The target is a DUF6292 domain-containing protein from Amycolatopsis.

Target sequence: MDHTDATHELGQGLAGYVESIAAALDLPEQGTSFEISDTATAYVALRRTPQRPGEDLMLVWSEGSGWAVAVETDPGAQPRVLAYLGGENPVPAPEVVAAFVRDVLSGRRGPGTRPVFSTDGNRPDLAERLTRDQSAGGVSVWENTE

Starting antibody Fv, each chain numbered sequentially (H: heavy, L: light; target residues have no prefix): VH: EVQLVESGGGLVQPGGSLRLSCAASEFKLRYAAISWVRQAPGKGLEWVSVIYSSGSTYYADSVKGRFTISRDNSKNTLYLQMNSLRAEDTGVYYCARLRVLYSSYWGQGTLVTVSS VL: DIQMTQSPSSLSASVGDRVTITCQASQDISDYLNWYQQKPGKAPKLLIFDASFLATGVPSRFSASGSGTDFTFTISSLQPEDIATYYCHQDLSLPDTFGQGTRLEIK

This is the structural model for those sequences.
């Protein structure tokens, strides 16, 4: 019962958070996804960038390791991680994530050590963190139709 | 296409107040770091203020205590409230996303003239 | 605050000339240094970011290098449309600061 409620809240929070990260990077929503299973994960396409023209890149998140920038690989293959964000907060503010991506792309950050964040019983707490900024009635989808 | 459009500039006496607006389209201000940058006539660029997605704000020393940056996410509009204006505040005021990975976005600017 | 000093303040050159502008930071800013072009009556445009990378759509005649405190911006072969004022900009720490600008004209 409580696991289902926490999973639903986590999904809502993660969707909004991933949208905020893509928007902070000026990246399209269509290149994002997330999944909640045994582990919650998210993905934002970075594609090819001026700094690394031979590689398609991605920004990935997991509840256990936080954000990382990696090289896209074939489905099923292990991704090659260029850097982990690290720190003590697995869900930092969008501008913190954007600064991290900038530093990785410009060669200022190396891989570092894979972080380990506790996942034991933390889904309700994580869900609350992810929805904190969304309670403000911010509706608002900006539409540019016609 | 991303657009930023400033408005609210004009002529004001020293000690007066003015509020600038910057309307954004094609992206949500709530998720962006947006700055005000000004340019006195014939002079260089001077950073004035920034608001981050978190709502945290920062100011240049020359305007601290007199200017307030804010935003209204429901209108997707950035504001700069300018109080206790001085002649040296005269210039063109731009709102800008200074750096997004490998791009920047600037409005066309709005002129503020502080003169007796 | 980190002060940015550009040289020269103004410059005249002929079409086809190689043009070099320098920028010096008052303290080490690593490569957190960007270059902007501002044409008369227009908003600034980002040309170079993080000391050396060209922004999207910027012609290859523009280049830049440097790290730490000393930075160089180069136009390899000046074109008439390059008449503008050029600014360096550091974004390592707040407050963001700009150089005073270099006004470039055609002889």
């Amino acid at each position: 019962m409580d696991h289902t409620d926490a999973t639903h809240e986590l999904g809502q929070g993660l969707a909004g958070y991933v949208e905020s990260i893509a928007a902070a990077l000026d990246l399209p929503e269509q290149g994002t996804s997330f999944e909640i299973s045994d582990t919650a994960t998210a993905y934002v396409a970075l594609r090819r960038t001026p700094q690394r023209p031979g590689e398609d890149l991605m920004l990935v998140w997991s509840e256990g390791s936080g954000w990382a920038v990696a090289v896209e690989t074939d489905p099923g293959a292990q991704p090659r991680v260029l850097a982990y964000l690290g720190g003590e907060n697995p869900v930092p503010a969008p501008e913190v994530v954007a600064a991290f991506v900038r530093d990785v792309l410009s060669g200022r950050r190396g891989p570092g050590t894979r972080p380990v964040f506790s996942t034991d019983g933390n889904r309700p707490d994580l869900a609350e963190r992810l929805t904190r900024d969304q309670s403000a009635g911010g509706v608002s989808v900006w539409e540019n139709t016609e | 296409e991303v657009q930023l459009v400033e408005s609210g500039g004009g002529l004001v006496q020293p000690g007066g107040s003015l509020r600038l607006s910057c309307a954004a389209s094609e992206f949500k201000l709530r998720y962006a770091a947006i700055s005000w940058v000004r340019q006195a006539p014939g002079k260089g660029l001077e950073w004035v203020s920034v608001i981050y997605s978190s709502g945290s704000t920062y100011y240049a020393d020359s305007v601290k205590g007199r200017f307030t940056i804010s935003r209204d996410n429901s209108k997707n509009t950035l504001y700069l409230q300018m109080n206790s204006l001085r002649a040296e505040d005269t210039g063109v005021y731009y709102c800008a996303r200074l750096r997004v990975l490998y791009s920047s976005y600037w409005g066309q600017g709005t002129l503020v003239t502080v003169s007796s | 605050d980190i002060q940015m000093t550009q040289s020269p303040s103004s410059l005249s050159a002929s079409v086809g000339d190689r043009v070099t502008i320098t920028c010096q930071a008052s303290q080490d800013i690593s490569d957190y240094l960007n270059w902007y072009q501002q044409k008369p009556g227009k908003a600034p445009k980002l040309l170079i970011f993080d000391a050396s990378f060209l922004a999207t759509g910027v012609p290859s005649r523009f280049s830049a290098s440097g790290s730490g405190t000393d930075f160089t911006f180069t136009i390899s072969s000046l074109q008439p449309e390059d008449i503008a004022t050029y600014y360096c900009h550091q974004d390592l720490s707040l407050p963001d600061t700009f150089g005073q600008g270099t006004r470039l004209e055609i002889k």

All structures and effects on binding described here come from computation, not experiment.

The mutant with H:S53L, H:L101M, H:Y105N and L:F53I is predicted to bind far worse than the start and is dropped. Originally, H:S53 hydrogen-bonds to target E95, H:L101 packs against L25, V101 and R102, H:Y105 hydrogen-bonds to D26, and L:F53 touches Q51 and S106. Leucine cannot replace the serine hydroxyl, but no reliable pose emerges and no single change can be blamed.

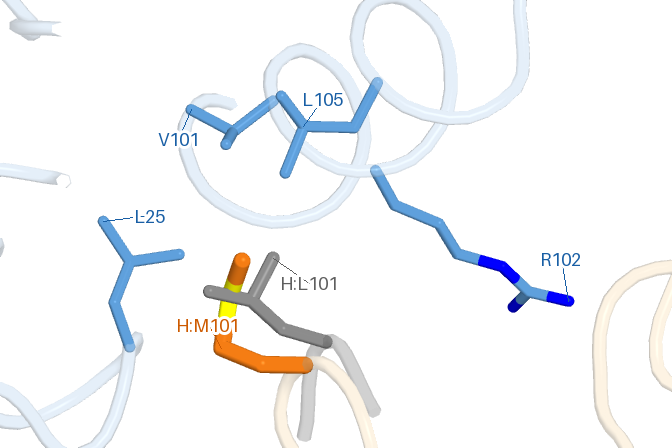
H:L101M on the earlier pose near L25, V101 and R102, with the old side chain gray, the new one orange and target residues blue. In every panel, a dashed line is a polar contact in that particular model; some don't hold up in repeat predictions, and the text doesn't count them.

The predicted effect of H:K28R, H:R30V, L:F49R and L:D50E on binding is strongly detrimental. H:R30V removes a hydrogen bond to the target's D133 backbone. L:F49R swaps a ring against Q51 for a positive charge, and L:D50E lengthens an acid that pairs with R102 and R108. H:K28R keeps the charge facing E19. The pose is uncertain, leaving the cause open.

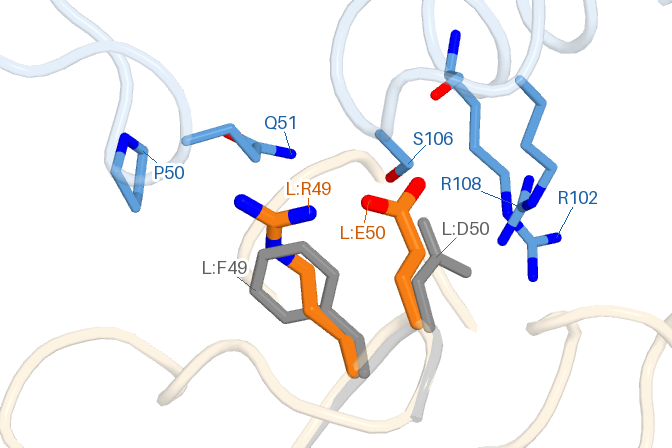
L:D50E and L:F49R on the earlier pose near Q51, R102, S106 and R108.

Against the running best, still the start, H:V100T is computed to be about equivalent and is not kept. In CDR-H3, valine touches target L25 and D26, while the similarly shaped but more polar threonine touches only D26. Elsewhere, H:N73 gains a hydrogen bond to the G138 backbone, H:L101 reaches L105, and H:Y31 loses E19. These gains and losses may cancel.

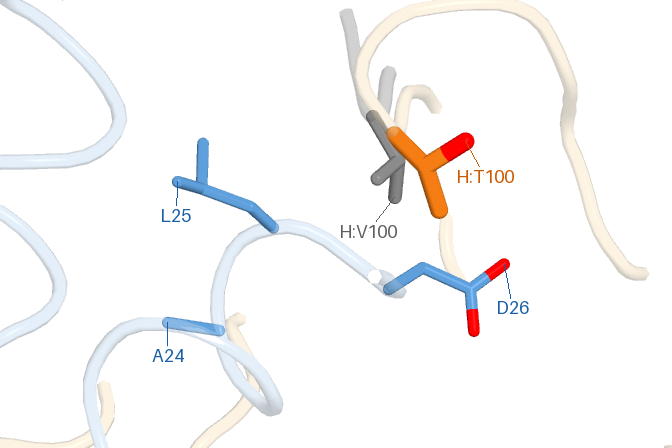
H:V100T beside A24, L25 and D26.

The H:Y31N mutant is a drop, with far weaker predicted binding. This CDR-H1 tyrosine lies against E19, S20 and A23 on a target helix. Asparagine yields no trustworthy pose, perhaps because a short amide cannot cover the surface that the ring does.

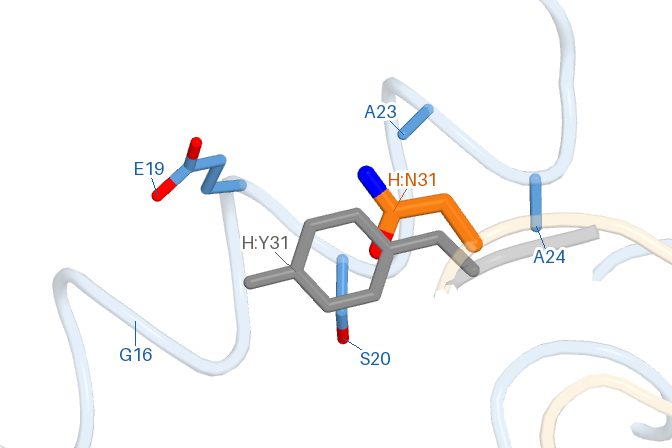
H:Y31N on the earlier pose near E19, S20 and A23.

Together, H:S53I, H:L101D, H:Y102G and L:D31F have a strongly detrimental effect on modelled binding. They remove the hydroxyl bonded to target E95, put a charge where leucine meets nonpolar L25 and V101, delete the ring against T49 and P50, and give up a salt bridge to R108. Any of these could contribute, and no pose is settled.

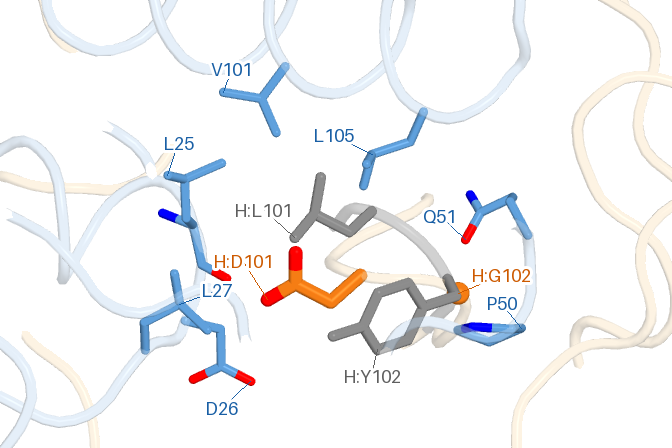
H:L101D and H:Y102G on the earlier pose near L25, P50 and V101.

Compared with the running best, H:Y31S is predicted to be far worse. Serine offers a hydroxyl, as tyrosine does, but gives no dependable pose. This suggests that the helix around target S20 and A23 needs the ring's bulk.

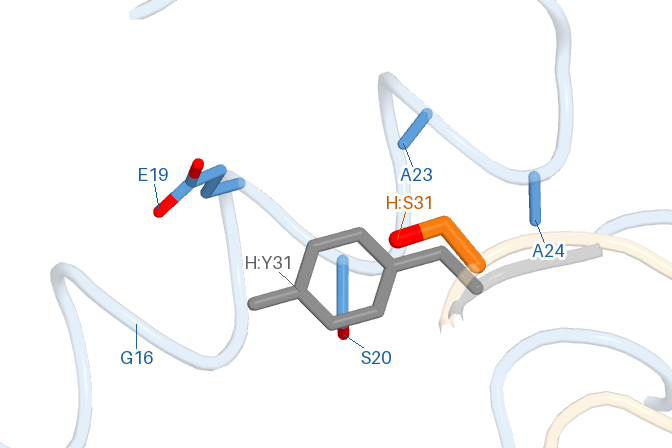
H:Y31S on the earlier pose near E19, S20 and A23.

The H:K28Y mutant is predicted to bind far worse and is discarded. The CDR-H1 lysine forms a salt bridge with target E19, which neutral tyrosine cannot do. Placement becomes uncertain, plausibly through the lost charge, though the ring may also fit poorly.

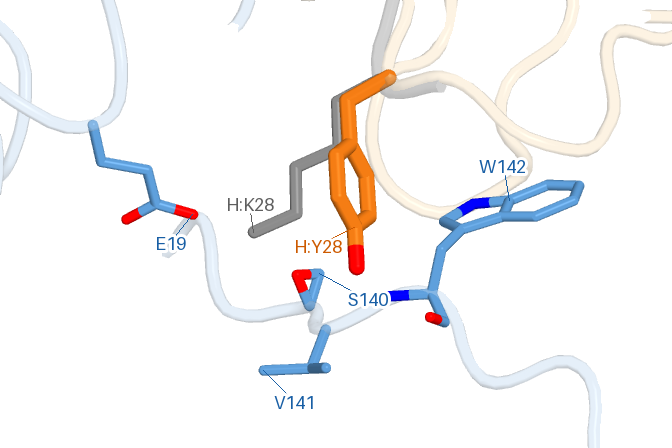
H:K28Y on the earlier pose near E19, S140, V141 and W142.

The computed effect of H:Y52R, H:R97K, H:R99K and L:F53G is a large loss of binding. H:R97 hydrogen-bonds to the target's A23 and A24 backbone and pairs with D26, a network that lysine's single amine may not sustain. H:R99K leaves a positive charge near R102 and R108, and the other changes remove rings against E95 and against Q51 and S106. With the pose unresolved, their shares are unknown.

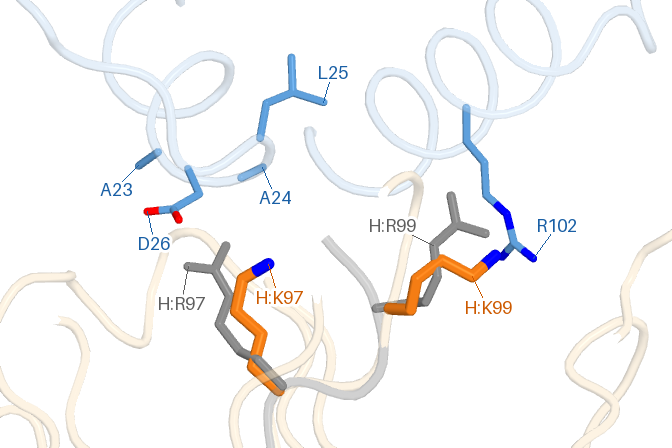
H:R97K and H:R99K on the earlier pose near A23, A24, D26 and R102.

Relative to the running best, H:Y31D is far worse in predicted binding and has no reliable pose. Aspartate could repel target E19, but neutral asparagine and serine also fare badly, so lost ring packing is the likelier shared cause.

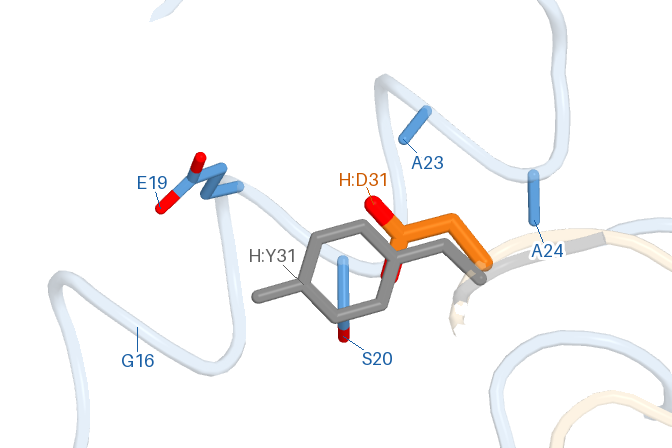
H:Y31D on the earlier pose near E19, S20 and A23.

The mutant with H:S54T, H:S56E, H:V100T and L:D31N is a keeper, predicted to bind better, and becomes the running best. In CDR-L1, asparagine trades the salt bridge with target R108 for hydrogen bonds to R108 and the S106 backbone. An amide suits this spot because it both donates and accepts hydrogen bonds. In CDR-H2, H:T54 gives up serine's bond to E95 and only grazes A93, E95 and W142, while position H:56 has no steady contact before or after. H:T100 again touches D26 but not L25.

The pose shifts, and H:Y31 loses E19 while H:L101 loses V101. H:V100T is neutral alone, and the other changes are not tested separately, so none can take the credit. All four carry forward.

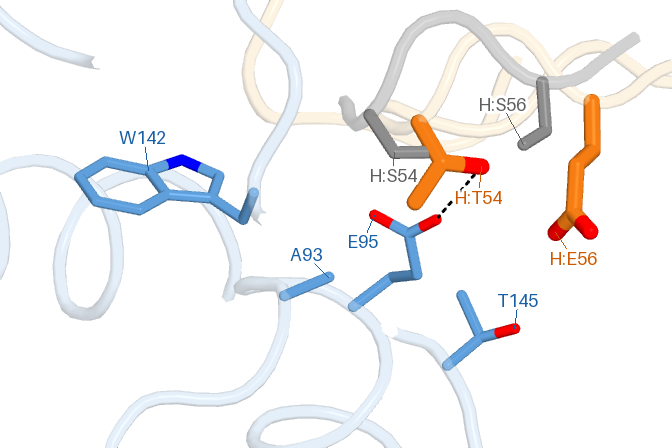
H:S54T and H:S56E near A93, E95 and W142.

The predicted effect of adding H:R30K, H:Y31N, H:R97Y and L:D50F is strongly detrimental. H:R30 now only brushes target D133 and G137. The other changes remove the ring on S20 and A23, the arginine bonded to the A23 and A24 backbone, and the acid that engages S106 and R108. No credible pose results. H:Y31N may be enough to explain this, given its effect on the starting design.

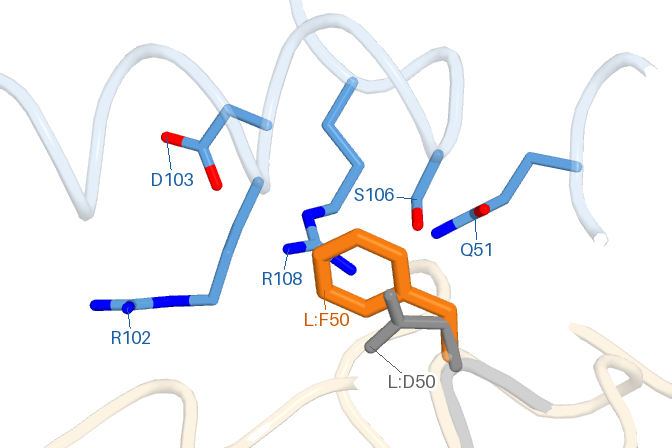
L:D50F on the earlier pose near R102, S106 and R108.

Against the running best, the combination of H:R30K, H:L101F, L:S30Q and L:D50N is computed to be far worse. H:R30 and L:S30 make only marginal contacts. Phenylalanine may crowd the site where H:L101 meets target L25, L27 and R102, and L:D50N removes the charge paired with R108. Both explanations are tentative because the pose is uncertain.

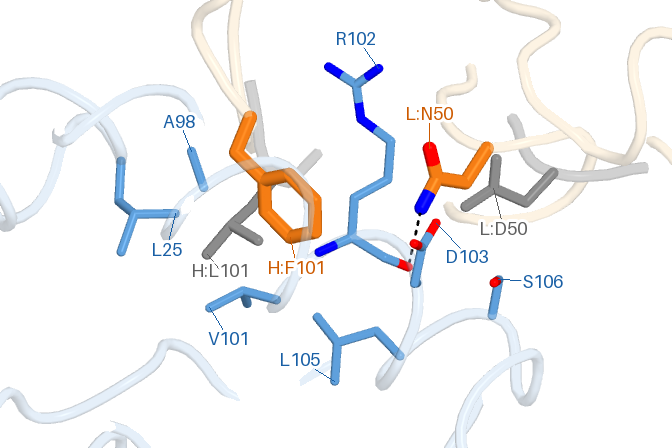
H:L101F and L:D50N near L25, V101, R102 and S106.

The H:A32L mutant is predicted to bind better and is kept as the running best. The CDR-H1 alanine makes no steady target contact, whereas leucine reaches A23, and neighboring H:Y31 regains E19. The longer nonpolar side chain probably fills spare room beside the methyl group of A23, extending the packing along this helix.

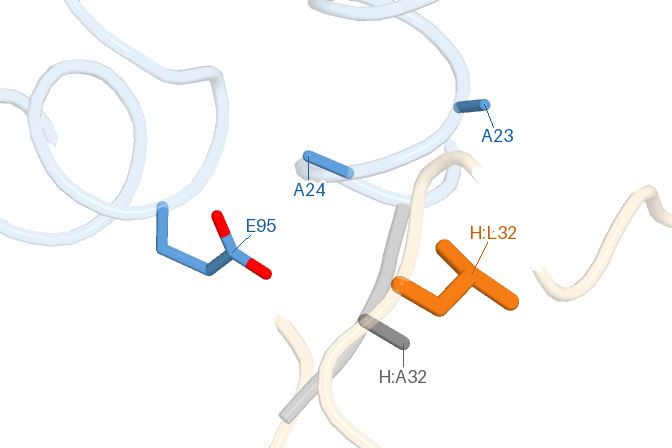
H:A32L near A23, A24 and E95.

The effect of H:R30G, H:S53R, H:R99Y and H:Y105K on modelled binding is strongly unfavorable. H:R30 has little contact to lose. On charge alone the rest look sensible, adding bases near target E95 and D26 and removing one near R102 and R108. However, they replace H:S53 and H:Y105, which already hydrogen-bond to those acids, and H:R99, which lies against R102. Fit may matter more than charge, though no dependable pose is available to show it.

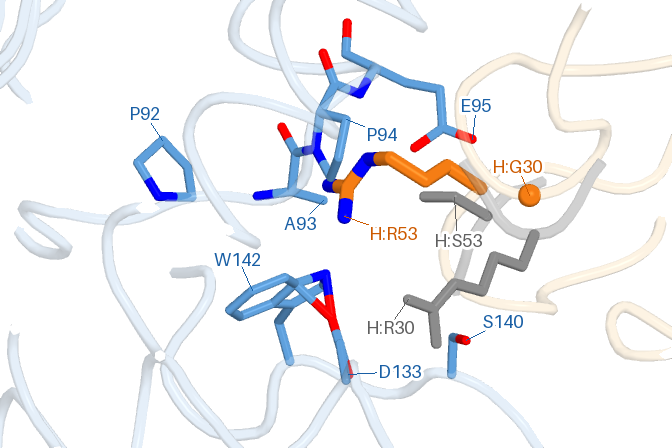
H:S53R and H:R30G on the earlier pose near E95, D133 and W142.

Compared with the running best, the mutant with H:Y31N, H:Y102N, L:D50L and L:F53N is predicted to be far worse. It loses the rings against the target's E19, S20 and A23, against T49 and P50, and against Q51, plus the acid engaging S106 and R108. The pose is unresolved, and H:Y31N again may suffice to explain the loss.

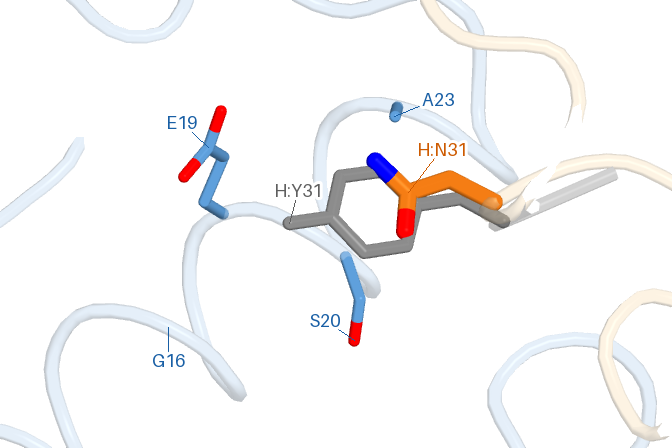
H:Y31N on the earlier pose near E19, S20 and A23.

The best design overall carries H:A32L, H:S54T, H:S56E, H:V100T and L:D31N. It is predicted to bind far better than the start, with moderate confidence in its interface.

Final sequence: VH: EVQLVESGGGLVQPGGSLRLSCAASEFKLRYLAISWVRQAPGKGLEWVSVIYSTGETYYADSVKGRFTISRDNSKNTLYLQMNSLRAEDTGVYYCARLRTLYSSYWGQGTLVTVSS VL: DIQMTQSPSSLSASVGDRVTITCQASQDISNYLNWYQQKPGKAPKLLIFDASFLATGVPSRFSASGSGTDFTFTISSLQPEDIATYYCHQDLSLPDTFGQGTRLEIK

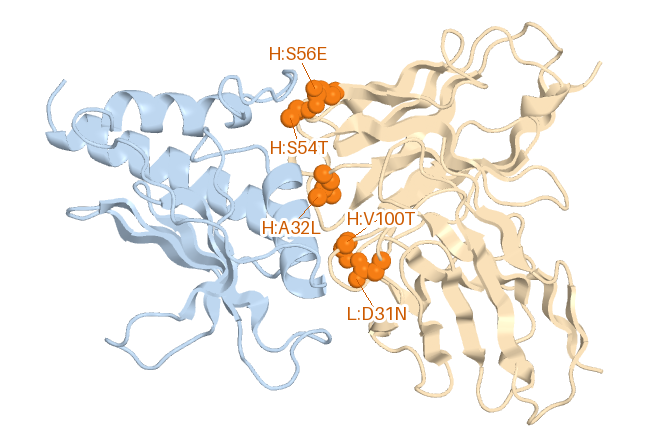
The final complex, with the target pale blue, the binder pale orange and the changed side chains as orange spheres.

The predictions most clearly favor CDR-H1 covering the target helix from E19 to A23, with a positive side chain at H:28, a tyrosine ring at H:31 and the nonpolar reach of leucine at H:32. They disfavor small polar or acidic residues at H:31 and tyrosine at H:28.

The other preferences rest on modelled contacts and combined changes, so they are less certain. Target D26 takes arginine at H:97, which also bonds to the A23 and A24 backbone, and tyrosine at H:105. L25 and L27 take leucine at H:101, E95 takes a small hydrogen-bond donor at H:53, and the T49 to Q51 loop takes rings at H:102, L:49 and L:53. S106 and R108 suit aspartate at L:50, an amide at L:31 and tyrosine at L:32, while H:100 accepts valine or threonine. The predictions argue against replacing several of these well-placed side chains at once, even when the substitutes keep or complement the charge.